# Fitting a minibinder to a bifunctional nuclease family protein

A methionine on one of the target's helices lies against two strands of the starting binder, with a target strand and several loops completing the site. The target is a bifunctional nuclease family protein from Armatimonadota, possibly just one domain of it, and the binder has 63 residues.

Target sequence: MDRERDEFEPDDEREEEGSQLPEDLETPPPFFPTDIGREGFAGTPVAVRVEGVYSTEEAGTIHRFVQLEDDSGRVLPISIGPYEAMAIHIALENSSVSRPLTHDLMKTLLDRVDVELDRVVIDDLWNSTYYAKLYIRKGAEEIEVDCRPSDAIALALRTGSGIFVLDSILESYNEGE

Starting binder: QLYRLEIVELEFISPEEARAYLEETYFEDEDGNERPASDFDAEYVDDGGQFFILFLIPLRRRR

Structure prediction before any mutation:
Amino acid sequence: MDRERDEFEPDDEREEEGSQLPEDLETPPPFFPTDIGREGFAGTPVAVRVEGVYSTEEAGTIHRFVQLEDDSGRVLPISIGPYEAMAIHIALENSSVSRPLTHDLMKTLLDRVDVELDRVVIDDLWNSTYYAKLYIRKGAEEIEVDCRPSDAIALALRTGSGIFVLDSILESYNEGE
Amino acid sequence: QLYRLEIVELEFISPEEARAYLEETYFEDEDGNERPASDFDAEYVDDGGQFFILFLIPLRRRR
Repeated sequence: MDRERDEFEPDDEREEEGSQLPEDLETPPPFFPTDIGREGFAGTPVAVRVEGVYSTEEAGTIHRFVQLEDDSGRVLPISIGPYEAMAIHIALENSSVSRPLTHDLMKTLLDRVDVELDRVVIDDLWNSTYYAKLYIRKGAEEIEVDCRPSDAIALALRTGSGIFVLDSILESYNEGE
Repeated sequence: QLYRLEIVELEFISPEEARAYLEETYFEDEDGNERPASDFDAEYVDDGGQFFILFLIPLRRRR
């Protein structure tokens, strides 16, 4: 009963690997709508398709990723969790589920509040993490929403919206052998 | 080792019923042979009372 000591702490810092992210200093502002260009990544959004969802095993650890591919054969693997892998795979296979998954609910919410998902764009890489934006149309208004790429992809597959990656991101990954 | 996923939802099935059901479910292995789902490693996911089995199907590393 006193076993709950700290070591257990949750260490939970599993964040441990995530939690030692850079300090707030000069990290991407949390959810700030920045209109300052991203000096590291700019350029034309390039359409991609979801080639598939895969896992690898390395040192006893399972790593899951979604593979994106553009028309010229450039690829971008994005690490994802098991629930996101399930959501993307189910959408790719057009499989039925007995109750709505999270991304099914998101689509329903968009439909019920009369907005459209115009497209999703993976437009930044910071501290080994990819970032995406949802571009949502409400009437004549366009709304940008920051989003994890996994959620953006899962939602876009359900809505039938285009998935894009900035050319510079695709170039960087495919040249960075 | 690279794997593709196959996913099966199970609805309120006892462990015995789930196993029997999955013995009737087949996936194509890395050599193109149909094998029962029970031959593959799997992860079980309980997502809010919906239960899923995520099978890891080995692939030859290519393409």

All structures and effects described here come from computation, not from experiment. Every swap is made in the binder, and each variant is compared with the reference, the best design up to that point.

## 1. Is I7L+E9P predicted to leave binding intact?

No, it severely impairs predicted binding, and no reliable pose emerges. In the binder's first strand, I7 rests on target M86 and H89, while E9 hydrogen-bonds to target S98. Proline cannot replace that side chain and tends to disrupt strands, making it the likeliest culprit. D46E, which belongs to none of these contacts, is discussed with them because binder D46 only grazes target Y83.

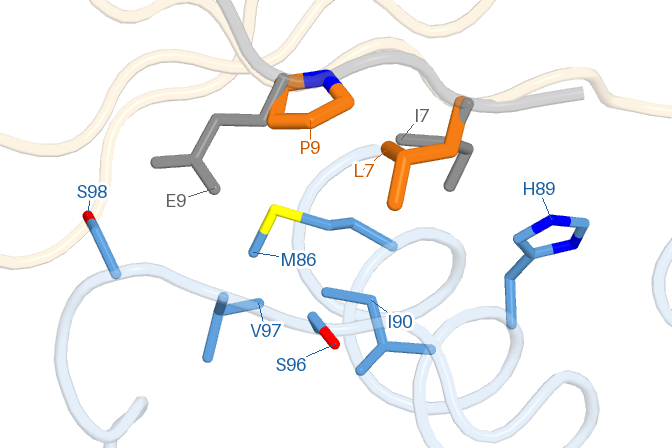
I7L and E9P near target M86, H89 and S98, with old side chains gray, new ones orange and target residues blue. Each close-up shows one of several predicted models, with close polar atoms joined by dashes; the description keeps to bonds found in a majority of the models.

## 2. Does modelled binding get worse or better with E6F+F52N?

Much worse, most likely, with no trustworthy pose. Binder E6 hardly reaches target H89, but F52, in the fifth strand, lies on target M86, V97 and L101. A small polar asparagine probably covers that greasy patch poorly, although E6F could share the blame.

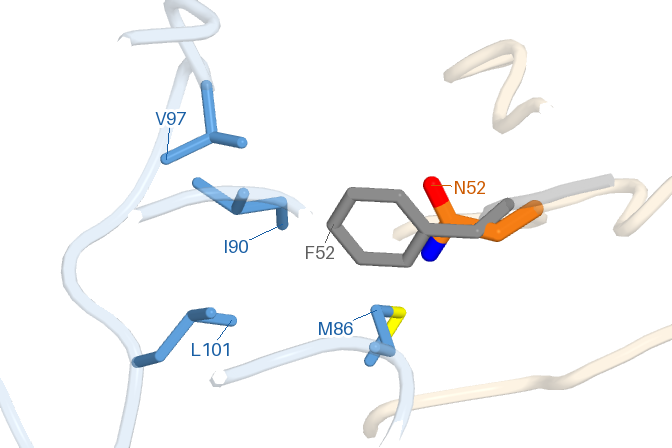
F52N beside target M86, I90, V97 and L101.

## 3. Does the Y3V+E9Q variant lose predicted affinity?

Yes, affinity is expected to fall, and the pose becomes uncertain. Binder Y3 pairs its backbone with target S55, leans on it and hydrogen-bonds to target E57. Valine lacks the ring and hydroxyl, while glutamine at 9 removes the charge facing target S98. Either could matter.

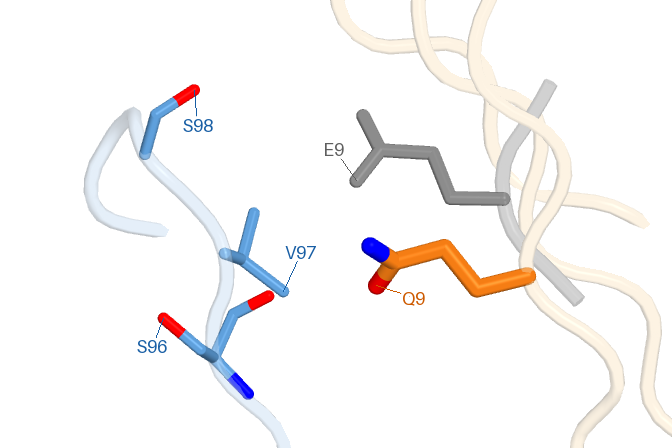
E9Q near target S96, V97 and S98.

## 4. Would E6K+F52Q+L56F make a better or a worse binder?

A far worse binder, by prediction, and one that cannot be placed with confidence. Binder E6 only brushes target H89, as L56 does target S55 and I62. Another polar replacement for F52 strengthens the suspicion that the target's M86 patch needs a hydrophobic partner, though neither variant tests this alone.

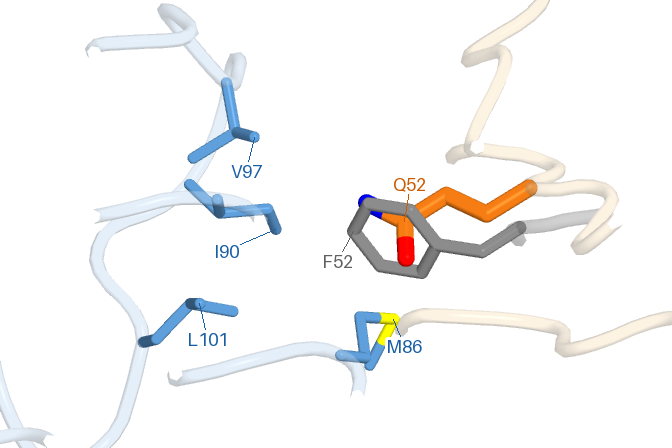
F52Q facing target M86, V97 and L101.

## 5. Does Q1M+I7V make the binder bind better in the model?

No, predicted binding stays about the same. Binder M1 keeps the backbone bond to target E57, which needs no particular side chain. V7 still meets target M86 and H89 and adds I90, while binder L5 settles against target A85 and H89. These extra contacts bring no clear benefit, so the starting design remains the reference.

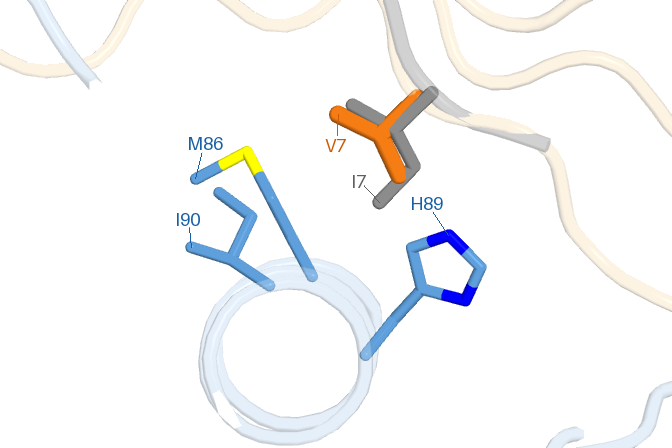
I7V against target M86, H89 and I90.

## 6. Is L2W+L56N expected to be harmful or helpful?

Helpful, apparently. In the binder's opening loop, L2 rests only on target F65. W2 spreads across target P22, L25, P29, Y54 and F65, and forms hydrogen bonds with the backbone of L25 and T27. Tryptophan's broad ring and NH plausibly suit this mix of greasy side chains and open backbone.

In the fifth strand, binder N56 turns a marginal contact with target S55 into a hydrogen bond. The pose shifts, and binder Q1 lets go of target E57. Both swaps enter the reference and share the credit.

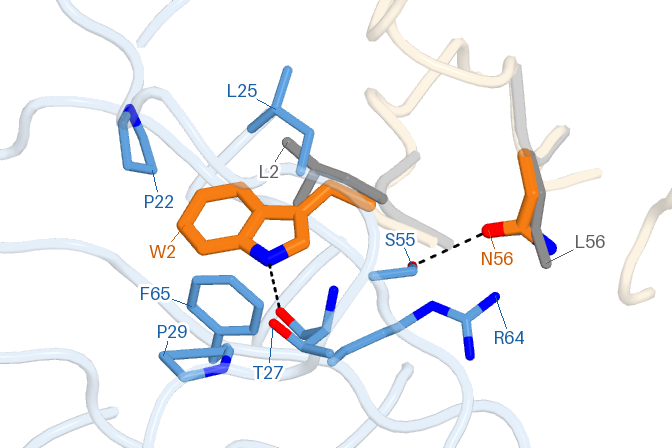
L2W and L56N among target L25, P29, S55 and F65, with the old binder laid onto the new pose.

## 7. Does Q50M+L54F leave predicted binding intact?

No, it impairs modelled binding. Binder M50 still lies along target R99 but cannot make glutamine's hydrogen bond to its backbone. Binder F54 keeps target P82 and adds M86. The lost bond may outweigh that contact, or the larger ring may fit awkwardly.

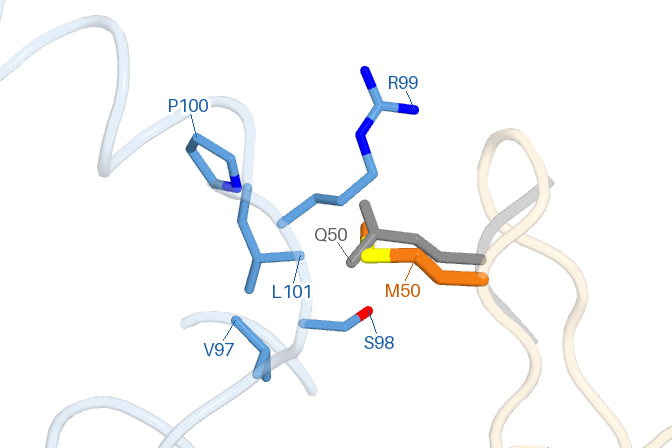
Q50M beside target S98, R99 and P100.

## 8. Does computed binding get worse or better with I7V+D41S?

Better, most likely, and both swaps are kept. Binder V7 again adds target I90 to M86 and H89, while loop position 41 has no lasting target contact before or after. Elsewhere, binder L54 reaches target M86 and binder N56 hydrogen-bonds to target R64. Since I7V was part of a neutral variant earlier, the gain may depend on D41S or on the changed reference.

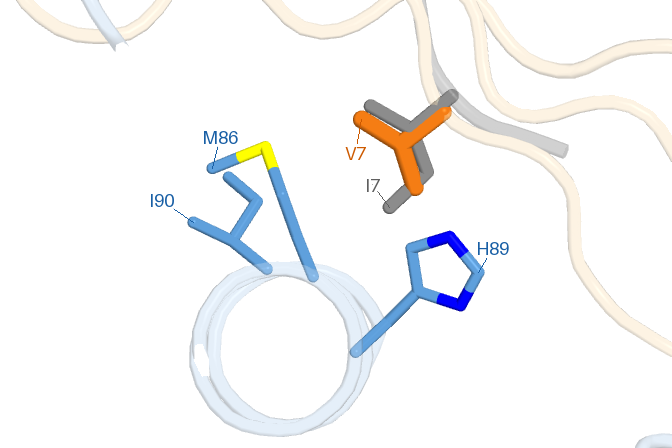
I7V next to target M86, H89 and I90.

## 9. Does Y3Q+E9K cost the binder predicted affinity?

Yes, some is lost in the model. Binder Q3 keeps the backbone pairing with target S55 but no longer lies against it. Binder K9 touches target V97 and still hydrogen-bonds to S98, though not to its backbone. The pose moves, and despite new contacts elsewhere, binder Q1 and W2 lose their hold on target E26 and L25. Both original side chains may help seat the strand.

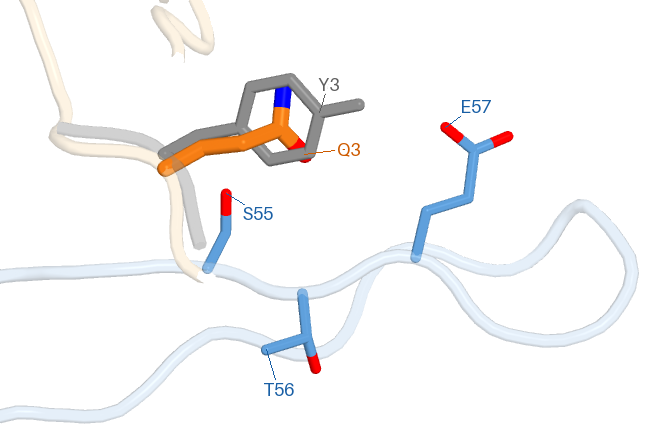
Y3Q alongside target S55, T56 and E57.

## 10. Would E9V+D47N give a better or a worse binder?

A worse one, the prediction suggests. Binder V9 cannot make glutamate's hydrogen bonds to target S98, and N47, in the fourth strand, only skims target Y83, where aspartate was well seated. Binder E11 picks up a bond to S98, but V7 leaves target M86 and I90, and Q50 loses its bond to target R99. The substitute contacts seem insufficient.

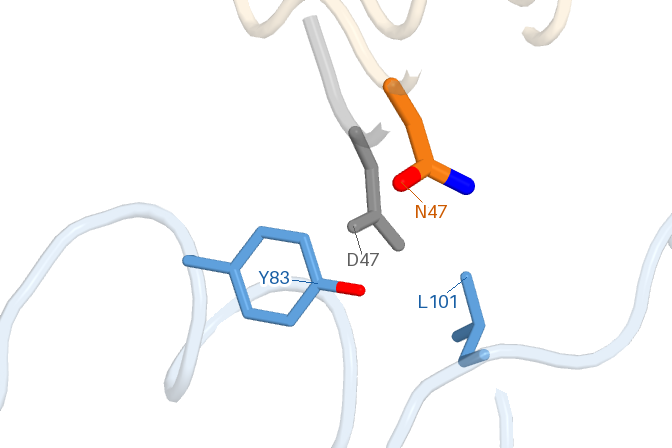
D47N near target Y83 and L101, with the old binder superimposed on the new pose.

## 11. Does Y3L+R4P improve modelled binding?

No, predicted binding is far worse, with no dependable pose. Binder R4 scarcely touches target V53 and Y54, but it adjoins Y3, whose backbone pairs with target S55. Proline could distort that pairing, and losing the tyrosine ring may add to the damage.

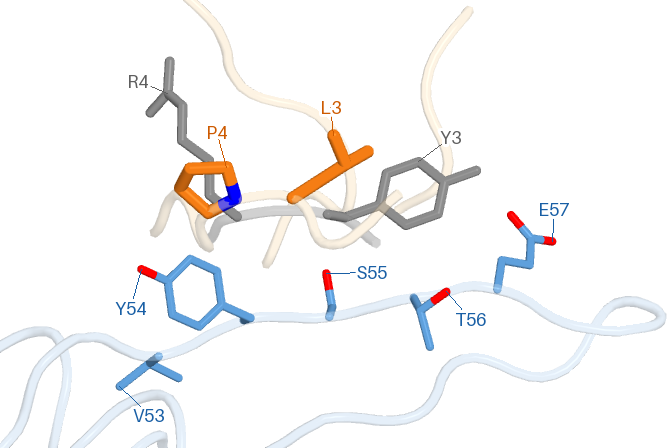
Y3L and R4P along the target stretch from V53 to E57.

## 12. Is E6S+R62L predicted to be harmful or helpful?

Harmful, apparently. Binder position 6 stays at the fringe of target H89, and tail position 62 loses only a faint contact with target R5. Yet the pose shifts: binder Y3 bonds to target E57, while Q1 and W2 release target E26 and L25. The local contacts do not explain this rearrangement.

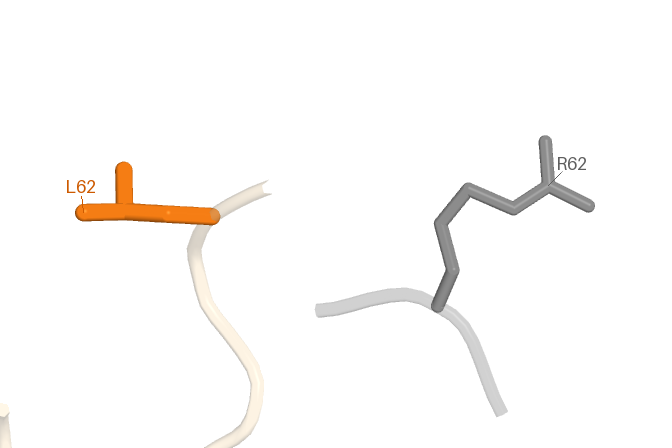
R62L with the old binder laid onto the new pose and no target residue close enough to draw.

## 13. Is V8I+R19E+V45L expected to leave binding intact?

Yes, and it improves predicted binding. In the binder's fourth strand, V45 touches target Y83, and the longer L45 covers P82 as well. Binder D47 also gains target M86, and binder L54 gains target R64. Neither position 8 in the first strand nor 19 in the helix holds a target contact, so leucine's reach is the most direct explanation, though it is not isolated. All three swaps carry forward.

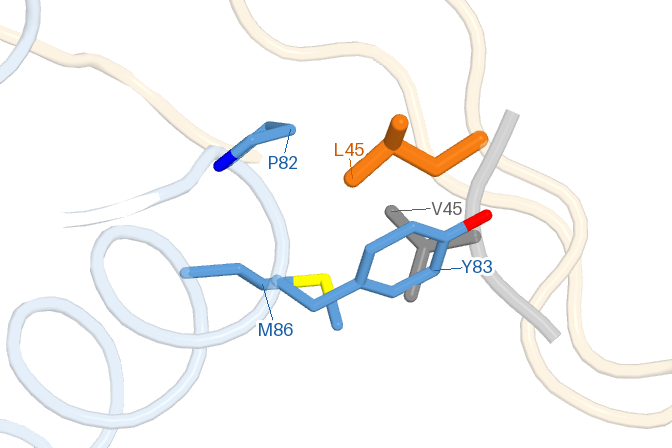
V45L beside target P82, Y83 and M86.

## 14. Does predicted binding get worse or better with I13M+L59V?

Most likely neither, so the reference stands. Binder loop position 13 stays off the interface, and the shorter V59 keeps target Y54 but loses L25. The pose shifts, parting binder Q1 and W2 from target E26 and L25, while binder R4 gains target Y54 and E11 gains target S98. Losing those loop contacts is evidently not always costly.

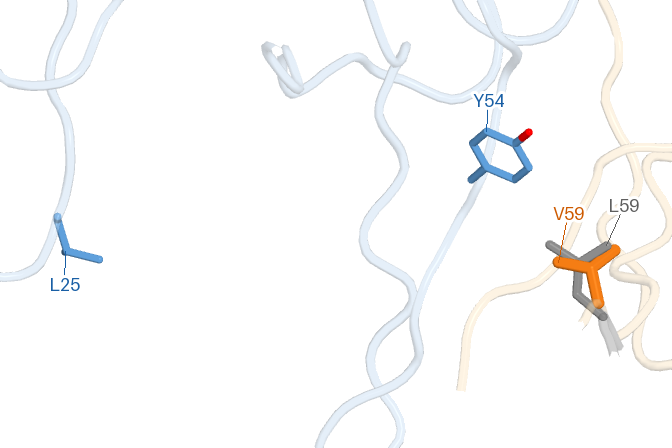
L59V near target L25 and Y54.

## 15. Does the R4I+Q50G variant lose modelled affinity?

Yes, the predicted loss is large. Binder I4 makes firmer contact with target Y54, but G50 gives up both the packing and the hydrogen bond at target R99. Binder D47 and L54 also lose target M86 and R64, respectively. Glycine probably leaves a gap and may loosen the fifth strand.

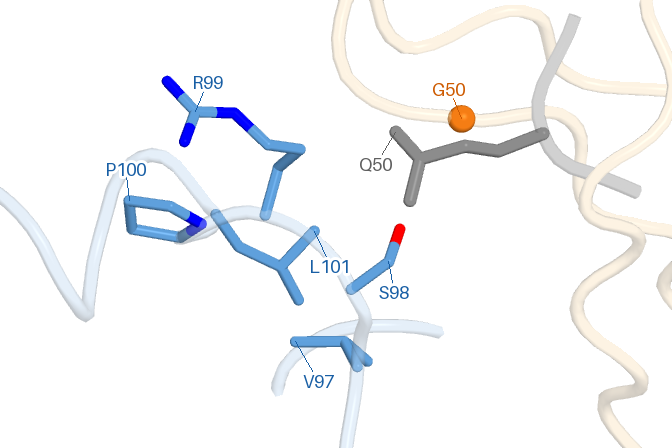
Q50G opposite target S98, R99 and P100.

## 16. Would I13M+R60P make a better or a worse binder?

Neither; it stays comparable in the model and is not adopted. Binder position 13 still has no steady partner, P60 drops a glancing contact with target L25, and binder D47 slips off target M86. Proline seems tolerable here, perhaps because position 60 lies in a loop.

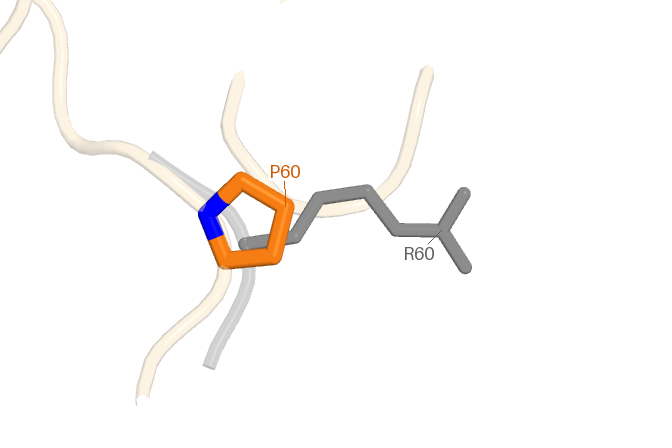
R60P, with no target residue near enough to be drawn.

## 17. Does Q1E+L45I strengthen predicted binding?

No, it is expected to bind worse. Binder I45 retains target P82 and Y83, but E1 loses the backbone bond to target E26, and binder W2 loses its links to target L25 and T27. The added negative charge may be unwelcome near target E26 and E57, though isoleucine's different shape could also contribute.

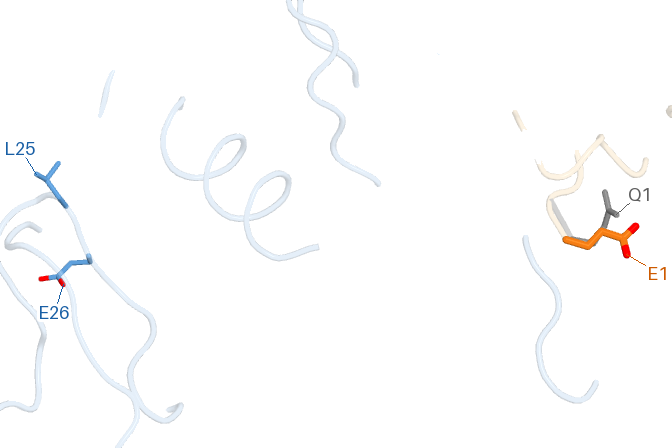
Q1E near target L25 and E26.

## 18. Is E6V+E9D harmful or helpful to computed binding?

Harmful, apparently. Binder V6 remains marginal at target H89. The shorter D9 preserves the hydrogen bonds to target S98 but not the packing, and binder D47, F52 and L54 lose target M86, V97 and R64, respectively. This suggests that glutamate's length matters along with its charge.

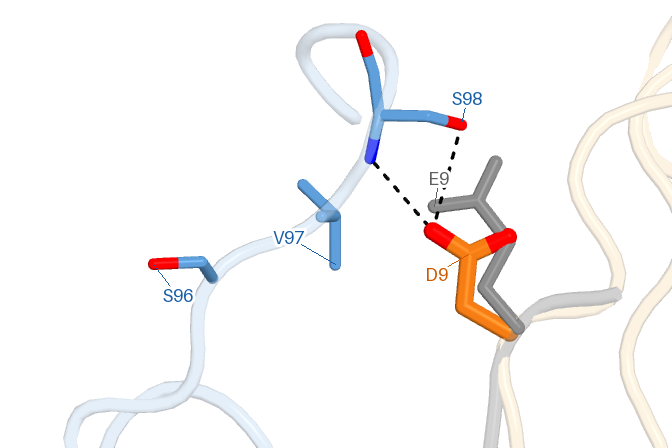
E9D beside target S96, V97 and S98.

## 19. Does L45F+Q50Y leave modelled binding intact?

No, predicted binding falls sharply. Binder F45 keeps target P82 but loses Y83. Binder Y50 still rests on and bonds to target R99, but the bond to its backbone is gone. The pose shifts, costing binder W2 contacts with target L25, T27 and P29. The added rings may be too bulky for the original seating.

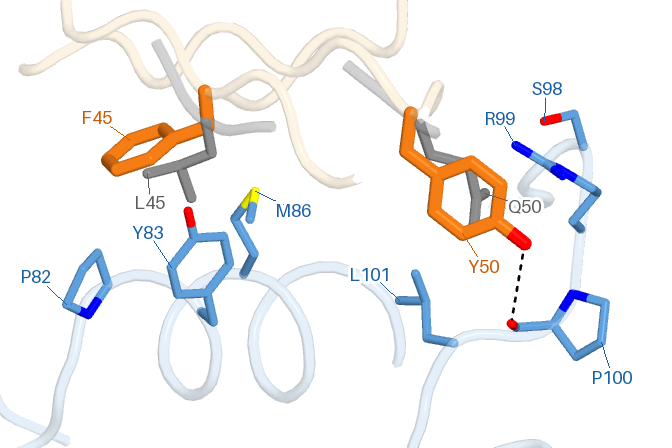
L45F and Q50Y among target P82, Y83, M86 and R99.

## What does this target want from a binder?

The best design is variant 13, which carries L2W+I7V+V8I+R19E+D41S+V45L+L56N. It has a confident modelled interface and is predicted to bind far better than the start.

Final binder: QWYRLEVIELEFISPEEAEAYLEETYFEDEDGNERPASDFSAEYLDDGGQFFILFNIPLRRRR

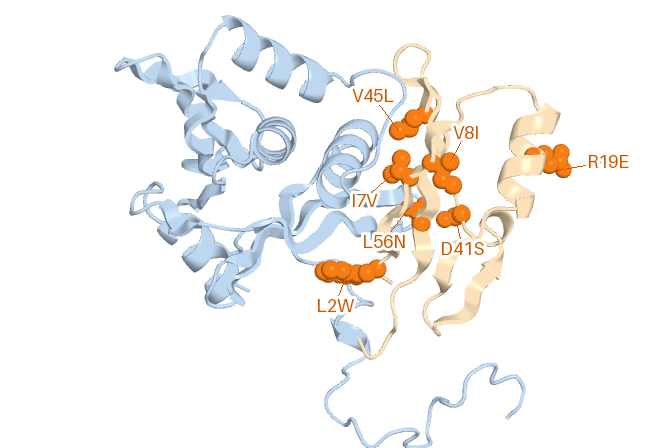
The whole final complex, with the target pale blue, the binder pale orange and side chains that differ from the start as orange spheres.

The predictions favor hydrophobic cover around target M86: a compact valine at binder position 7, phenylalanine at 52, and leucines at 45 and 54 that also reach target P82. At the binder's N-terminus, they favor tryptophan at 2 among target L25, P29, Y54 and F65, followed by tyrosine at 3 with its backbone paired to target S55.

The favored polar partners are binder E9 for target S98, Q50 for the backbone of target R99, and N56 for target S55 and R64. Binder E43 and R61 add salt bridges to target R64 and E26, though neither is varied.

The predictions argue against proline in the first strand, polar residues at 52, extra bulk at 45 and 50 together, and a negative side chain at 1. Every variant replacing Y3, E9 or Q50 also fares worse. Because swaps always come in groups, these preferences remain inferences about each position.